The starting design was a 123-residue nanobody, modelled with its CDR3 loop lying along a strand of the target, an SRPBCC family protein from Actinomycetota.

Target sequence: MTSVEISRTLVKSPPELWSELQGDRLTEAVDGRITESSEPERTLAWAGRGASGTVRLESSSWGTKVTLTAEIEEQVADVGLWERMRGMQPPPPRAPEVERRLEALLDELGQAHKQPFTRD

Starting nanobody: EVQLVESGGGLVQPGGSLTLSCAASGFTVIGHLMAWYRQAPGKKRELVAYIFSEDIKRYMDSVKGRFTISRDNAKNSVYLQMNSLRAEDTAVYYCAKARGLGLILDEPGFNYWGQGTLVTVSS

Modelled complex:
Amino acid sequence: MTSVEISRTLVKSPPELWSELQGDRLTEAVDGRITESSEPERTLAWAGRGASGTVRLESSSWGTKVTLTAEIEEQVADVGLWERMRGMQPPPPRAPEVERRLEALLDELGQAHKQPFTRD
Amino acid sequence: EVQLVESGGGLVQPGGSLTLSCAASGFTVIGHLMAWYRQAPGKKRELVAYIFSEDIKRYMDSVKGRFTISRDNAKNSVYLQMNSLRAEDTAVYYCAKARGLGLILDEPGFNYWGQGTLVTVSS
Repeated sequence: MTSVEISRTLVKSPPELWSELQGDRLTEAVDGRITESSEPERTLAWAGRGASGTVRLESSSWGTKVTLTAEIEEQVADVGLWERMRGMQPPPPRAPEVERRLEALLDELGQAHKQPFTRD
Repeated sequence: EVQLVESGGGLVQPGGSLTLSCAASGFTVIGHLMAWYRQAPGKKRELVAYIFSEDIKRYMDSVKGRFTISRDNAKNSVYLQMNSLRAEDTAVYYCAKARGLGLILDEPGFNYWGQGTLVTVSS
């Protein structure tokens, strides 16, 4: 199990962020589903393939702090001597990819708007 | 290219006033998160105020009621009006623009910075 935690303070209200987190943005970022939700406590729990985590919103004098956590199951990488002699390598860690997706989620939540790719 | 140029710093007596200006080029200030930071000698840079719109602006607690952030869309500029200045307000003041259309207040969320303008409040 590898743990990650990242946070950002955003110029958005907790109700606005809560609404955005109820859509597909979170579930697509974590390739999973929301498993628990408490609007009064401003917390969500999610579960995906080999990972689970939380989202928490906290008011501050500057804005809203969004904290994302994840617990990631790294694949068993017990590649024995025989497998290494055949050129097999353990799979790469999953935690960096999960962290990149969570950072991208925070970046997306932190956008005022996004210009779509233009059509011909 | 994005450029931010601060001006208006100087020497002022306690209780005095200054207006800092931040002239922006390469983008329009409307629709973007803009901020004033300051750095006193030996201290980390700290957020003083930000503005996203006339309805969305905030101040650090110690400057509330004394400082006012504003913008002039026609002049593409952001201002910091500083009243009732105190010795602890002495710092280099920086204008900053948030990365892209971002609304992230943590310092790495700002990718363009002016050179700064020195404010000295003499006792």

With each chain numbered sequentially, binder residues L101, L103 and L105 formed backbone hydrogen bonds with target T9, V11, G110 and A112, while binder I104 rested on target R8 and L10. Binder L33 touched target V11, and binder L47, Y50, R58 and M60 gathered around W62 on a target loop. All structures and effects here come from comparing predictions, not from measurements. The starting design served as the baseline until a variant outranked it.

With Y50→V in place in CDR2, predicted binding was about the same as for the baseline. The tyrosine had lain against target V11 and W62 and hydrogen-bonded to the W62 backbone. Valine instead met target M85 in a shifted pose, so the tie does not show that it could do the tyrosine's job. Y50 stayed.

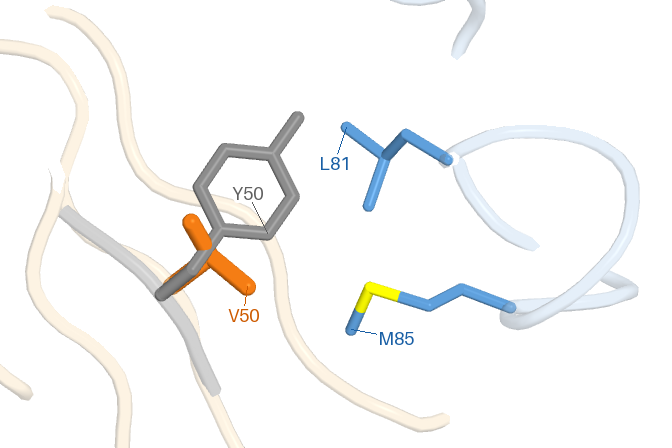
Y50→V is shown near target L81 and M85, with the old binder laid onto the new pose, the old side chain gray, the new one orange and target residues blue. Only one of the repeated predictions is pictured each time, with dashes for its possible hydrogen bonds; the text counts only contacts that most of the models share.

The prediction for Y50→S was a large loss, and the edit was dropped. No reliable pose emerged. Serine keeps a hydroxyl but offers neither tyrosine's ring nor valine's nonpolar surface, which may have left it unable to support either arrangement.

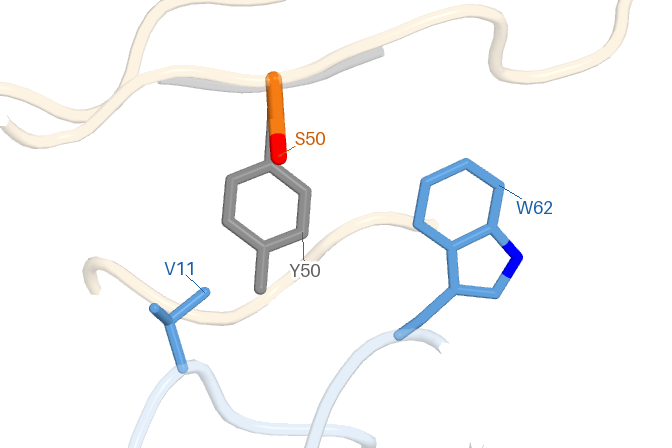
Y50→S is laid onto the baseline pose beside target V11 and W62.

The variant with L33→Y in CDR1 and I104→N in CDR3 was predicted to bind far more weakly and was set aside. It could not be placed with confidence. The edits put a larger ring where leucine had touched target V11 and a polar amide where isoleucine had covered target R8 and L10. Either could have spoiled the packing.

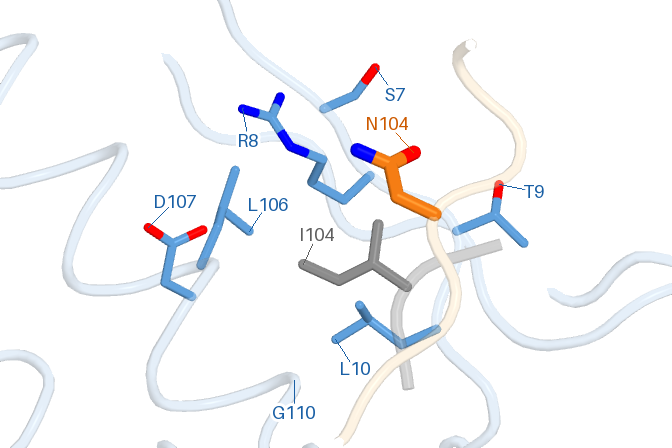
I104→N is laid onto the baseline pose near target R8, L10 and D107.

Computed against the baseline, Y59→V in CDR2 with I104→Y was negative for binding, and neither was kept. Binder Y59 had only grazed target W62, so crowding of the target strand by a ring at binder position 104 is a plausible cause. With paired edits and an uncertain pose, this remains conjecture.

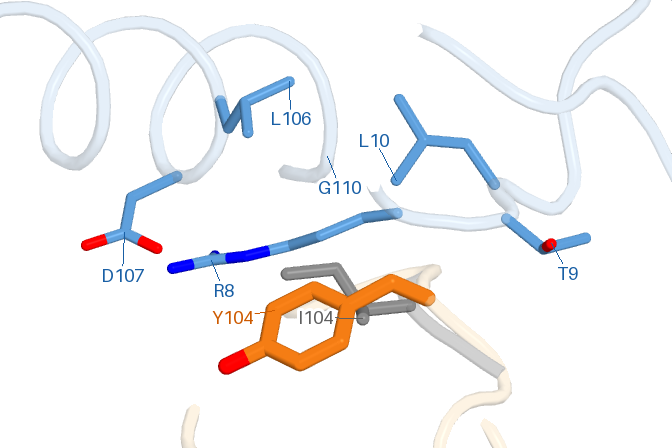
I104→Y is shown with target R8, L10 and G110.

The complex bearing R58→Y in CDR2 was predicted to be about as tight as the baseline. Arginine had leaned on target W62, whereas tyrosine met target P90 and P91 in a different pose. The step therefore said little about a ring at the original site, and the baseline stood.

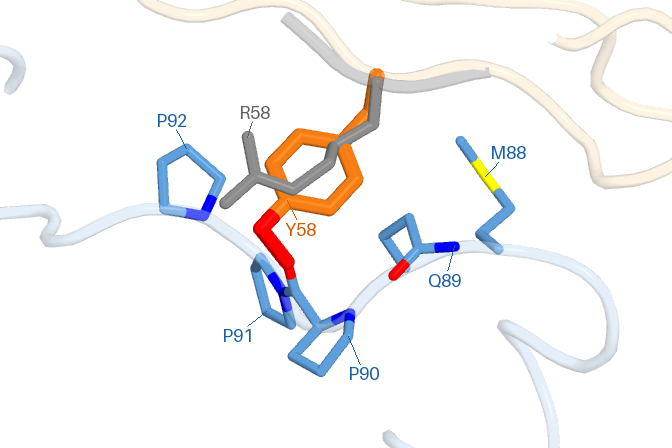
R58→Y is shown near target P90 and P91, with the old binder laid onto the new pose.

For predicted binding, R58→Q together with L101→G in CDR3 was highly beneficial. Glutamine kept the contact with target W62 and added a hydrogen bond to the backbone of target S61. Glycine preserved the bond to target A112, which runs between backbones and needs no side chain. The new hydrogen bond or greater freedom in the loop may have helped, but the step did not separate them. Both edits entered the baseline.

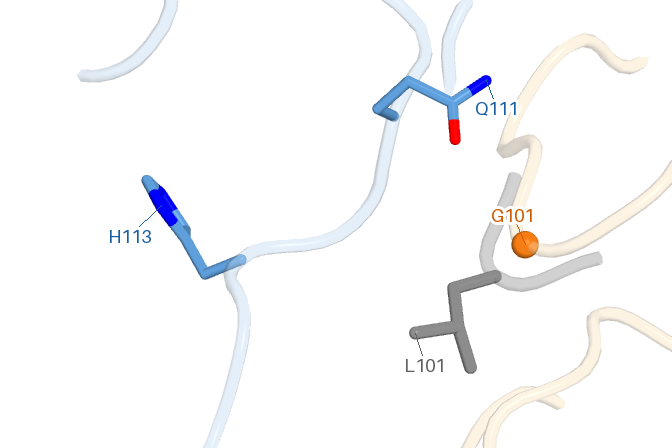
L101→G is shown beside target Q111 and H113.

With G101→E and I104→E in place, modelled binding about matched the new baseline, which was retained. Binder E101 kept the backbone bond to target A112. Binder E104 still lay against target R8 and L10 and formed a salt bridge with R8, but it also approached the negatively charged target D107. Attraction and repulsion may have offset each other. A contact between binder F52 and target A112 was also lost.

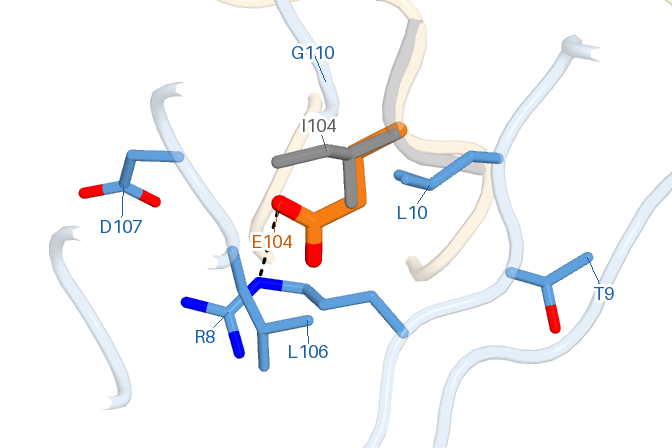
I104→E is shown among target R8, L10 and D107.

The prediction for I56→Y in CDR2 with L105→R in CDR3 was a large loss, and both were discarded. Binder I56 had only brushed target V11, while L105 had nestled against target T9, V11 and W62. A long, charged arginine probably suits that largely nonpolar patch poorly, although there was no dependable pose and the tyrosine may have contributed.

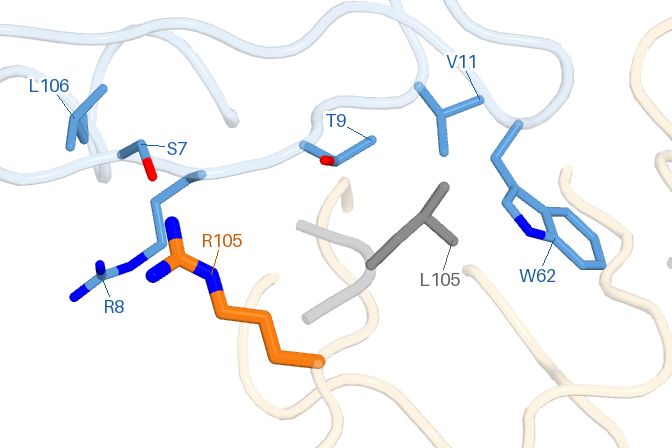
L105→R is laid onto the baseline pose near target T9, V11 and W62.

The variant combining G31→L in CDR1 with I104→N was a far weaker predicted binder and was not kept. Its placement was unresolved. Binder G31 had made no lasting target contact, which casts suspicion on the recurring asparagine, though replacing a glycine can also distort a loop.

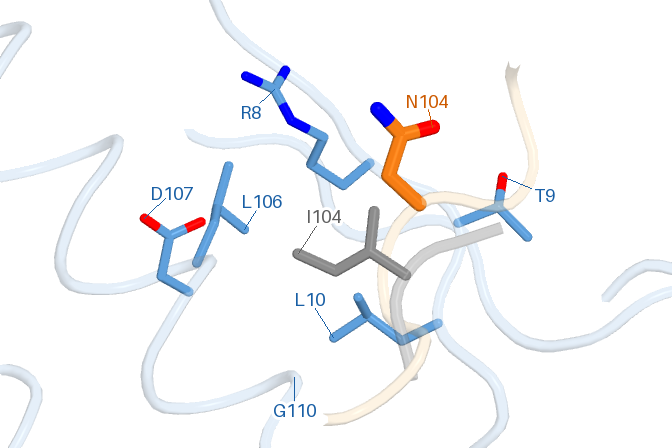
I104→N is laid onto the baseline pose beside target R8, L10 and G110.

Computed against the baseline, L105→V was positive for binding and was carried forward. Valine kept the backbone bond and packing with target T9 but no longer reached target V11 or W62, while binder D106 gained packing against T9. Branched at its β-carbon, valine favors an extended backbone, so it may have steadied the pairing with the target strand.

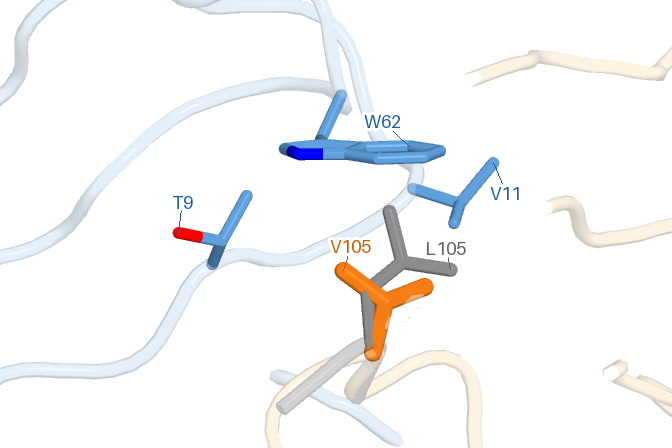
L105→V is shown with target T9, V11 and W62.

The complex bearing Y50→W and the CDR3 edit L103→M was predicted to be looser, so the baseline stood. Tryptophan still touched target V11 and W62 and reached target T118, but lacked the tyrosine's hydrogen bond. Methionine kept the backbone bonds while exchanging target K12 for P116. Binder L33 lost target V11, and new contacts from binder F52, V105 and D106 evidently did not make up the difference.

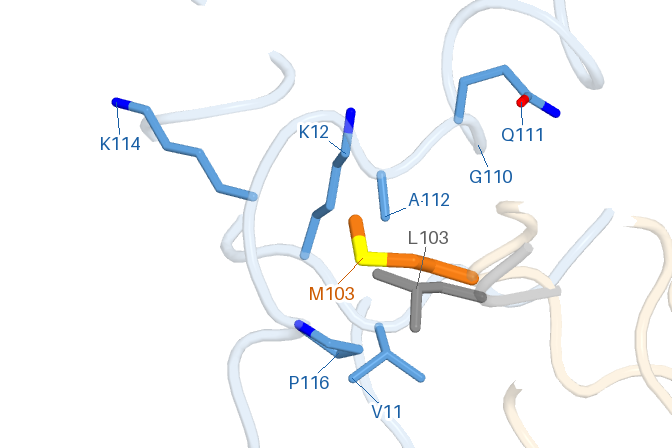
L103→M is shown with target V11, K12, A112 and P116.

As far as predicted binding went, L103→M alone was neutral and was not adopted. The backbone bonds to target V11 and G110 and the packing against target A112 survived, while the contact with target K12 and that of binder L33 with V11 disappeared. This points to Y50→W as the likely liability in the preceding pair, perhaps through its missing hydrogen bond.

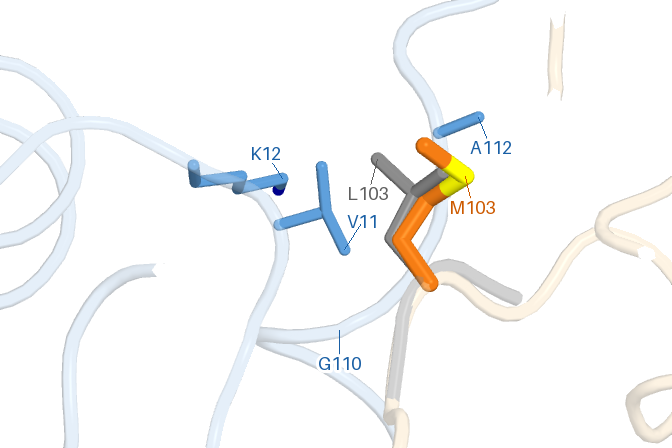
L103→M is shown with target V11, K12, G110 and A112.

With Q58→N in place, expected binding was about unchanged, and Q58 stayed. The shorter amide still hydrogen-bonded to the backbone of target S61 and touched target W62, suggesting that the functional group mattered more than its exact reach.

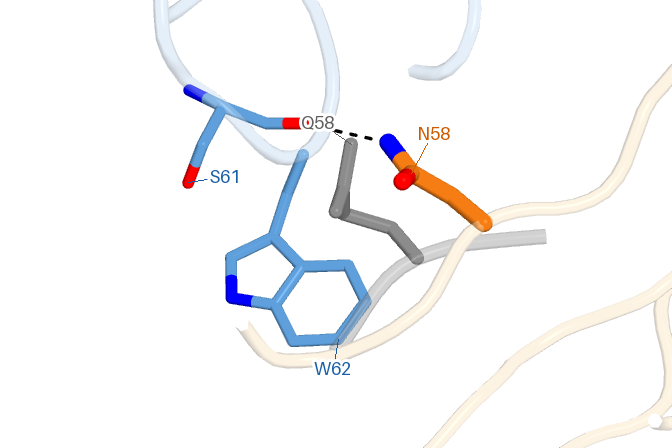
Q58→N is shown beside target S61 and W62.

The prediction for G102→R in CDR3 was a loss, and glycine was retained. Where glycine had skimmed target G110 and Q111, arginine packed against both and hydrogen-bonded to the backbone of target D107. However, binder G101 lost its backbone bond to target A112, and binder L33 lost target V11. Making room for the side chain may have pulled the loop out of alignment.

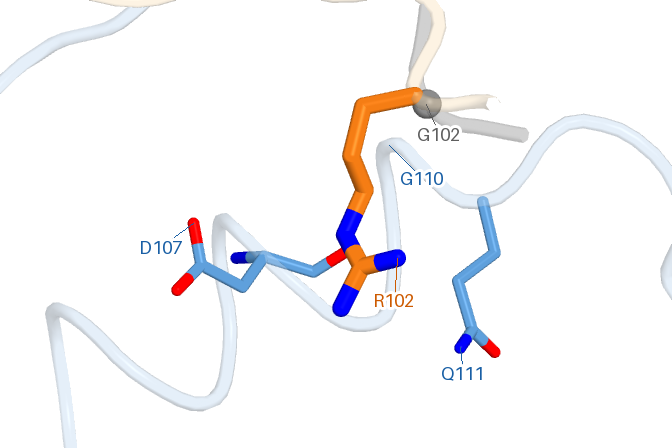
G102→R is shown with target D107, G110 and Q111.

The variant with I30→S in CDR1 and F52→L in CDR2 was a stronger predicted binder and became the baseline. Neither residue at binder position 30 held a steady target contact, nor did F52 in this comparison, and L52 only grazed target V11. The contacts do not explain the gain, and neither edit can be credited alone.

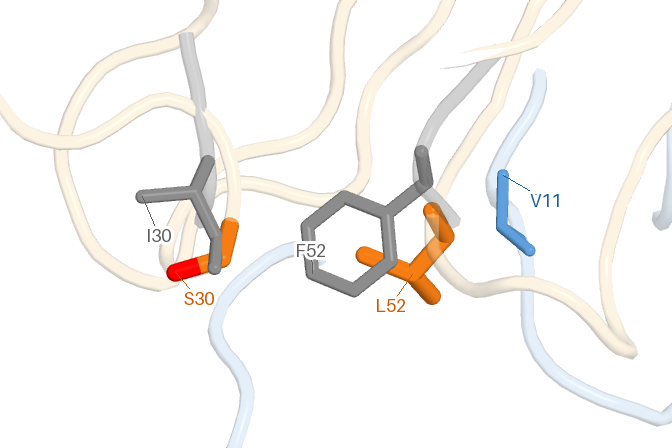
F52→L and I30→S are shown with target V11.

Computed against that baseline, L52→I was flat for binding, so leucine remained. Isoleucine made fuller contact with target V11, but extra nonpolar packing at this position apparently added little.

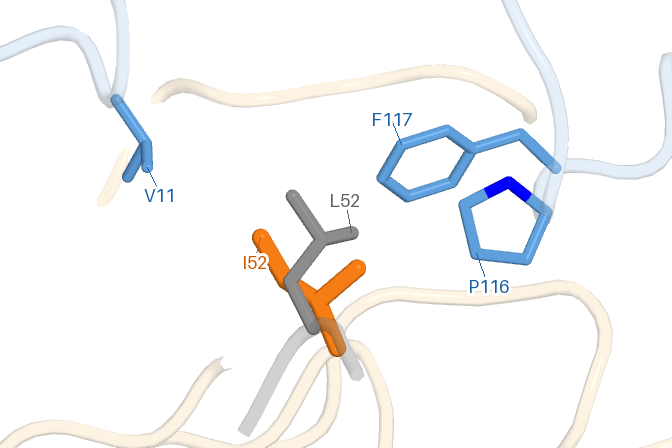
L52→I is shown near target V11, P116 and F117.

The complex bearing H32→K in CDR1 and I104→N was predicted to be far looser, and both edits were dropped. Lysine lost the histidine's faint touch on target D120. Asparagine kept target R8 but gave up target L10 and G110, and binder P108 also lost R8. Every pair containing I104→N had fared much worse, which suggests a need for nonpolar packing there, although that edit was never tested alone.

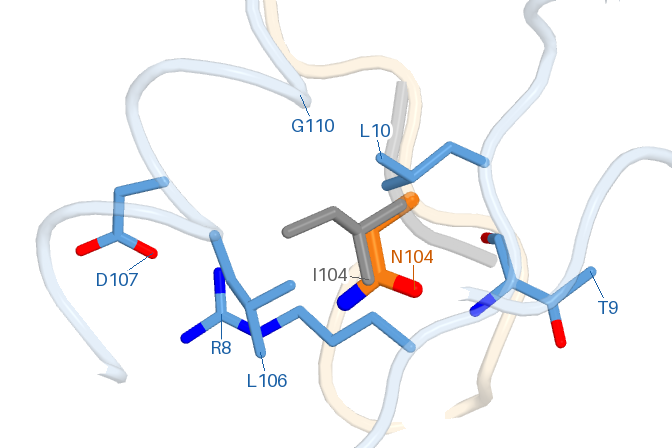
I104→N is shown with target R8, L10 and G110.

For predicted binding, R99→S with G102→R, both in CDR3, was highly detrimental, and the baseline was unchanged. Binder R99 had lightly touched target Q111 and D120, and the variant gave no trustworthy pose. G102→R had already hurt an earlier baseline, so it probably contributed, but the serine's share is unknown.

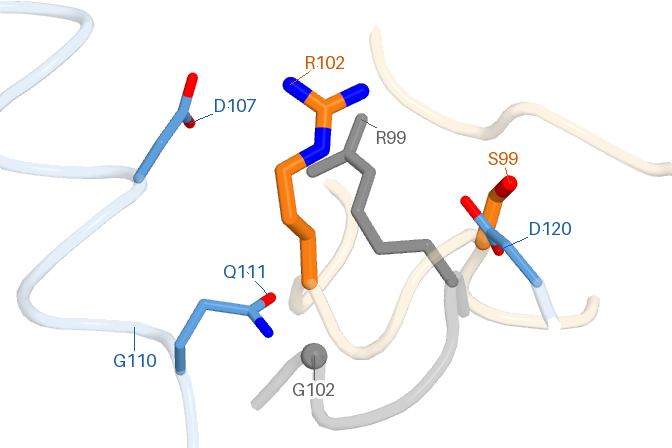
G102→R and R99→S are laid onto the baseline pose near target D107, G110, Q111 and D120.

The best design overall carried I30→S, F52→L, R58→Q, L101→G and L105→V. Its interface was confidently modelled, and it ranked far above the start in predicted binding.

Final nanobody: EVQLVESGGGLVQPGGSLTLSCAASGFTVSGHLMAWYRQAPGKKRELVAYILSEDIKQYMDSVKGRFTISRDNAKNSVYLQMNSLRAEDTAVYYCAKARGGGLIVDEPGFNYWGQGTLVTVSS

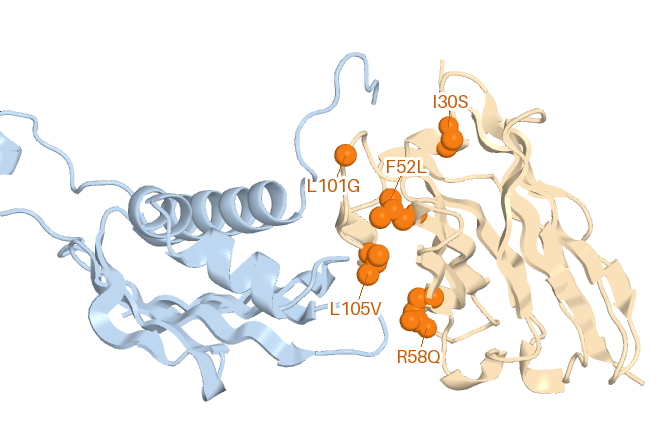
The whole final complex is shown with the target pale blue, the binder pale orange and the side chains that differ from the start as orange spheres.

Against this target, the predictions favor a CDR3 whose backbone at positions 100, 101, 103 and 105 bonds to target T9, V11 and G110 through A112. In the binder, they favor glycine at 102, leucine or methionine at 103 and compact valine at 105, with no side chain needed at 101. Position 104 appears to need an aliphatic stretch against target R8 and L10, supplied by isoleucine or, in one pairing, glutamate. Around this core, binder D106 and P108 cover target R8, and binder K97 forms a salt bridge with target D120.

At target W62, the predictions favor nonpolar packing from binder L47 and M60, together with side chains that also hydrogen-bond to the target backbone: tyrosine at binder position 50 and an amide at 58. They argue against serine and probably tryptophan at binder position 50 and against arginine at 102, and, on the evidence of paired edits only, against asparagine or tyrosine at 104 and arginine at 105.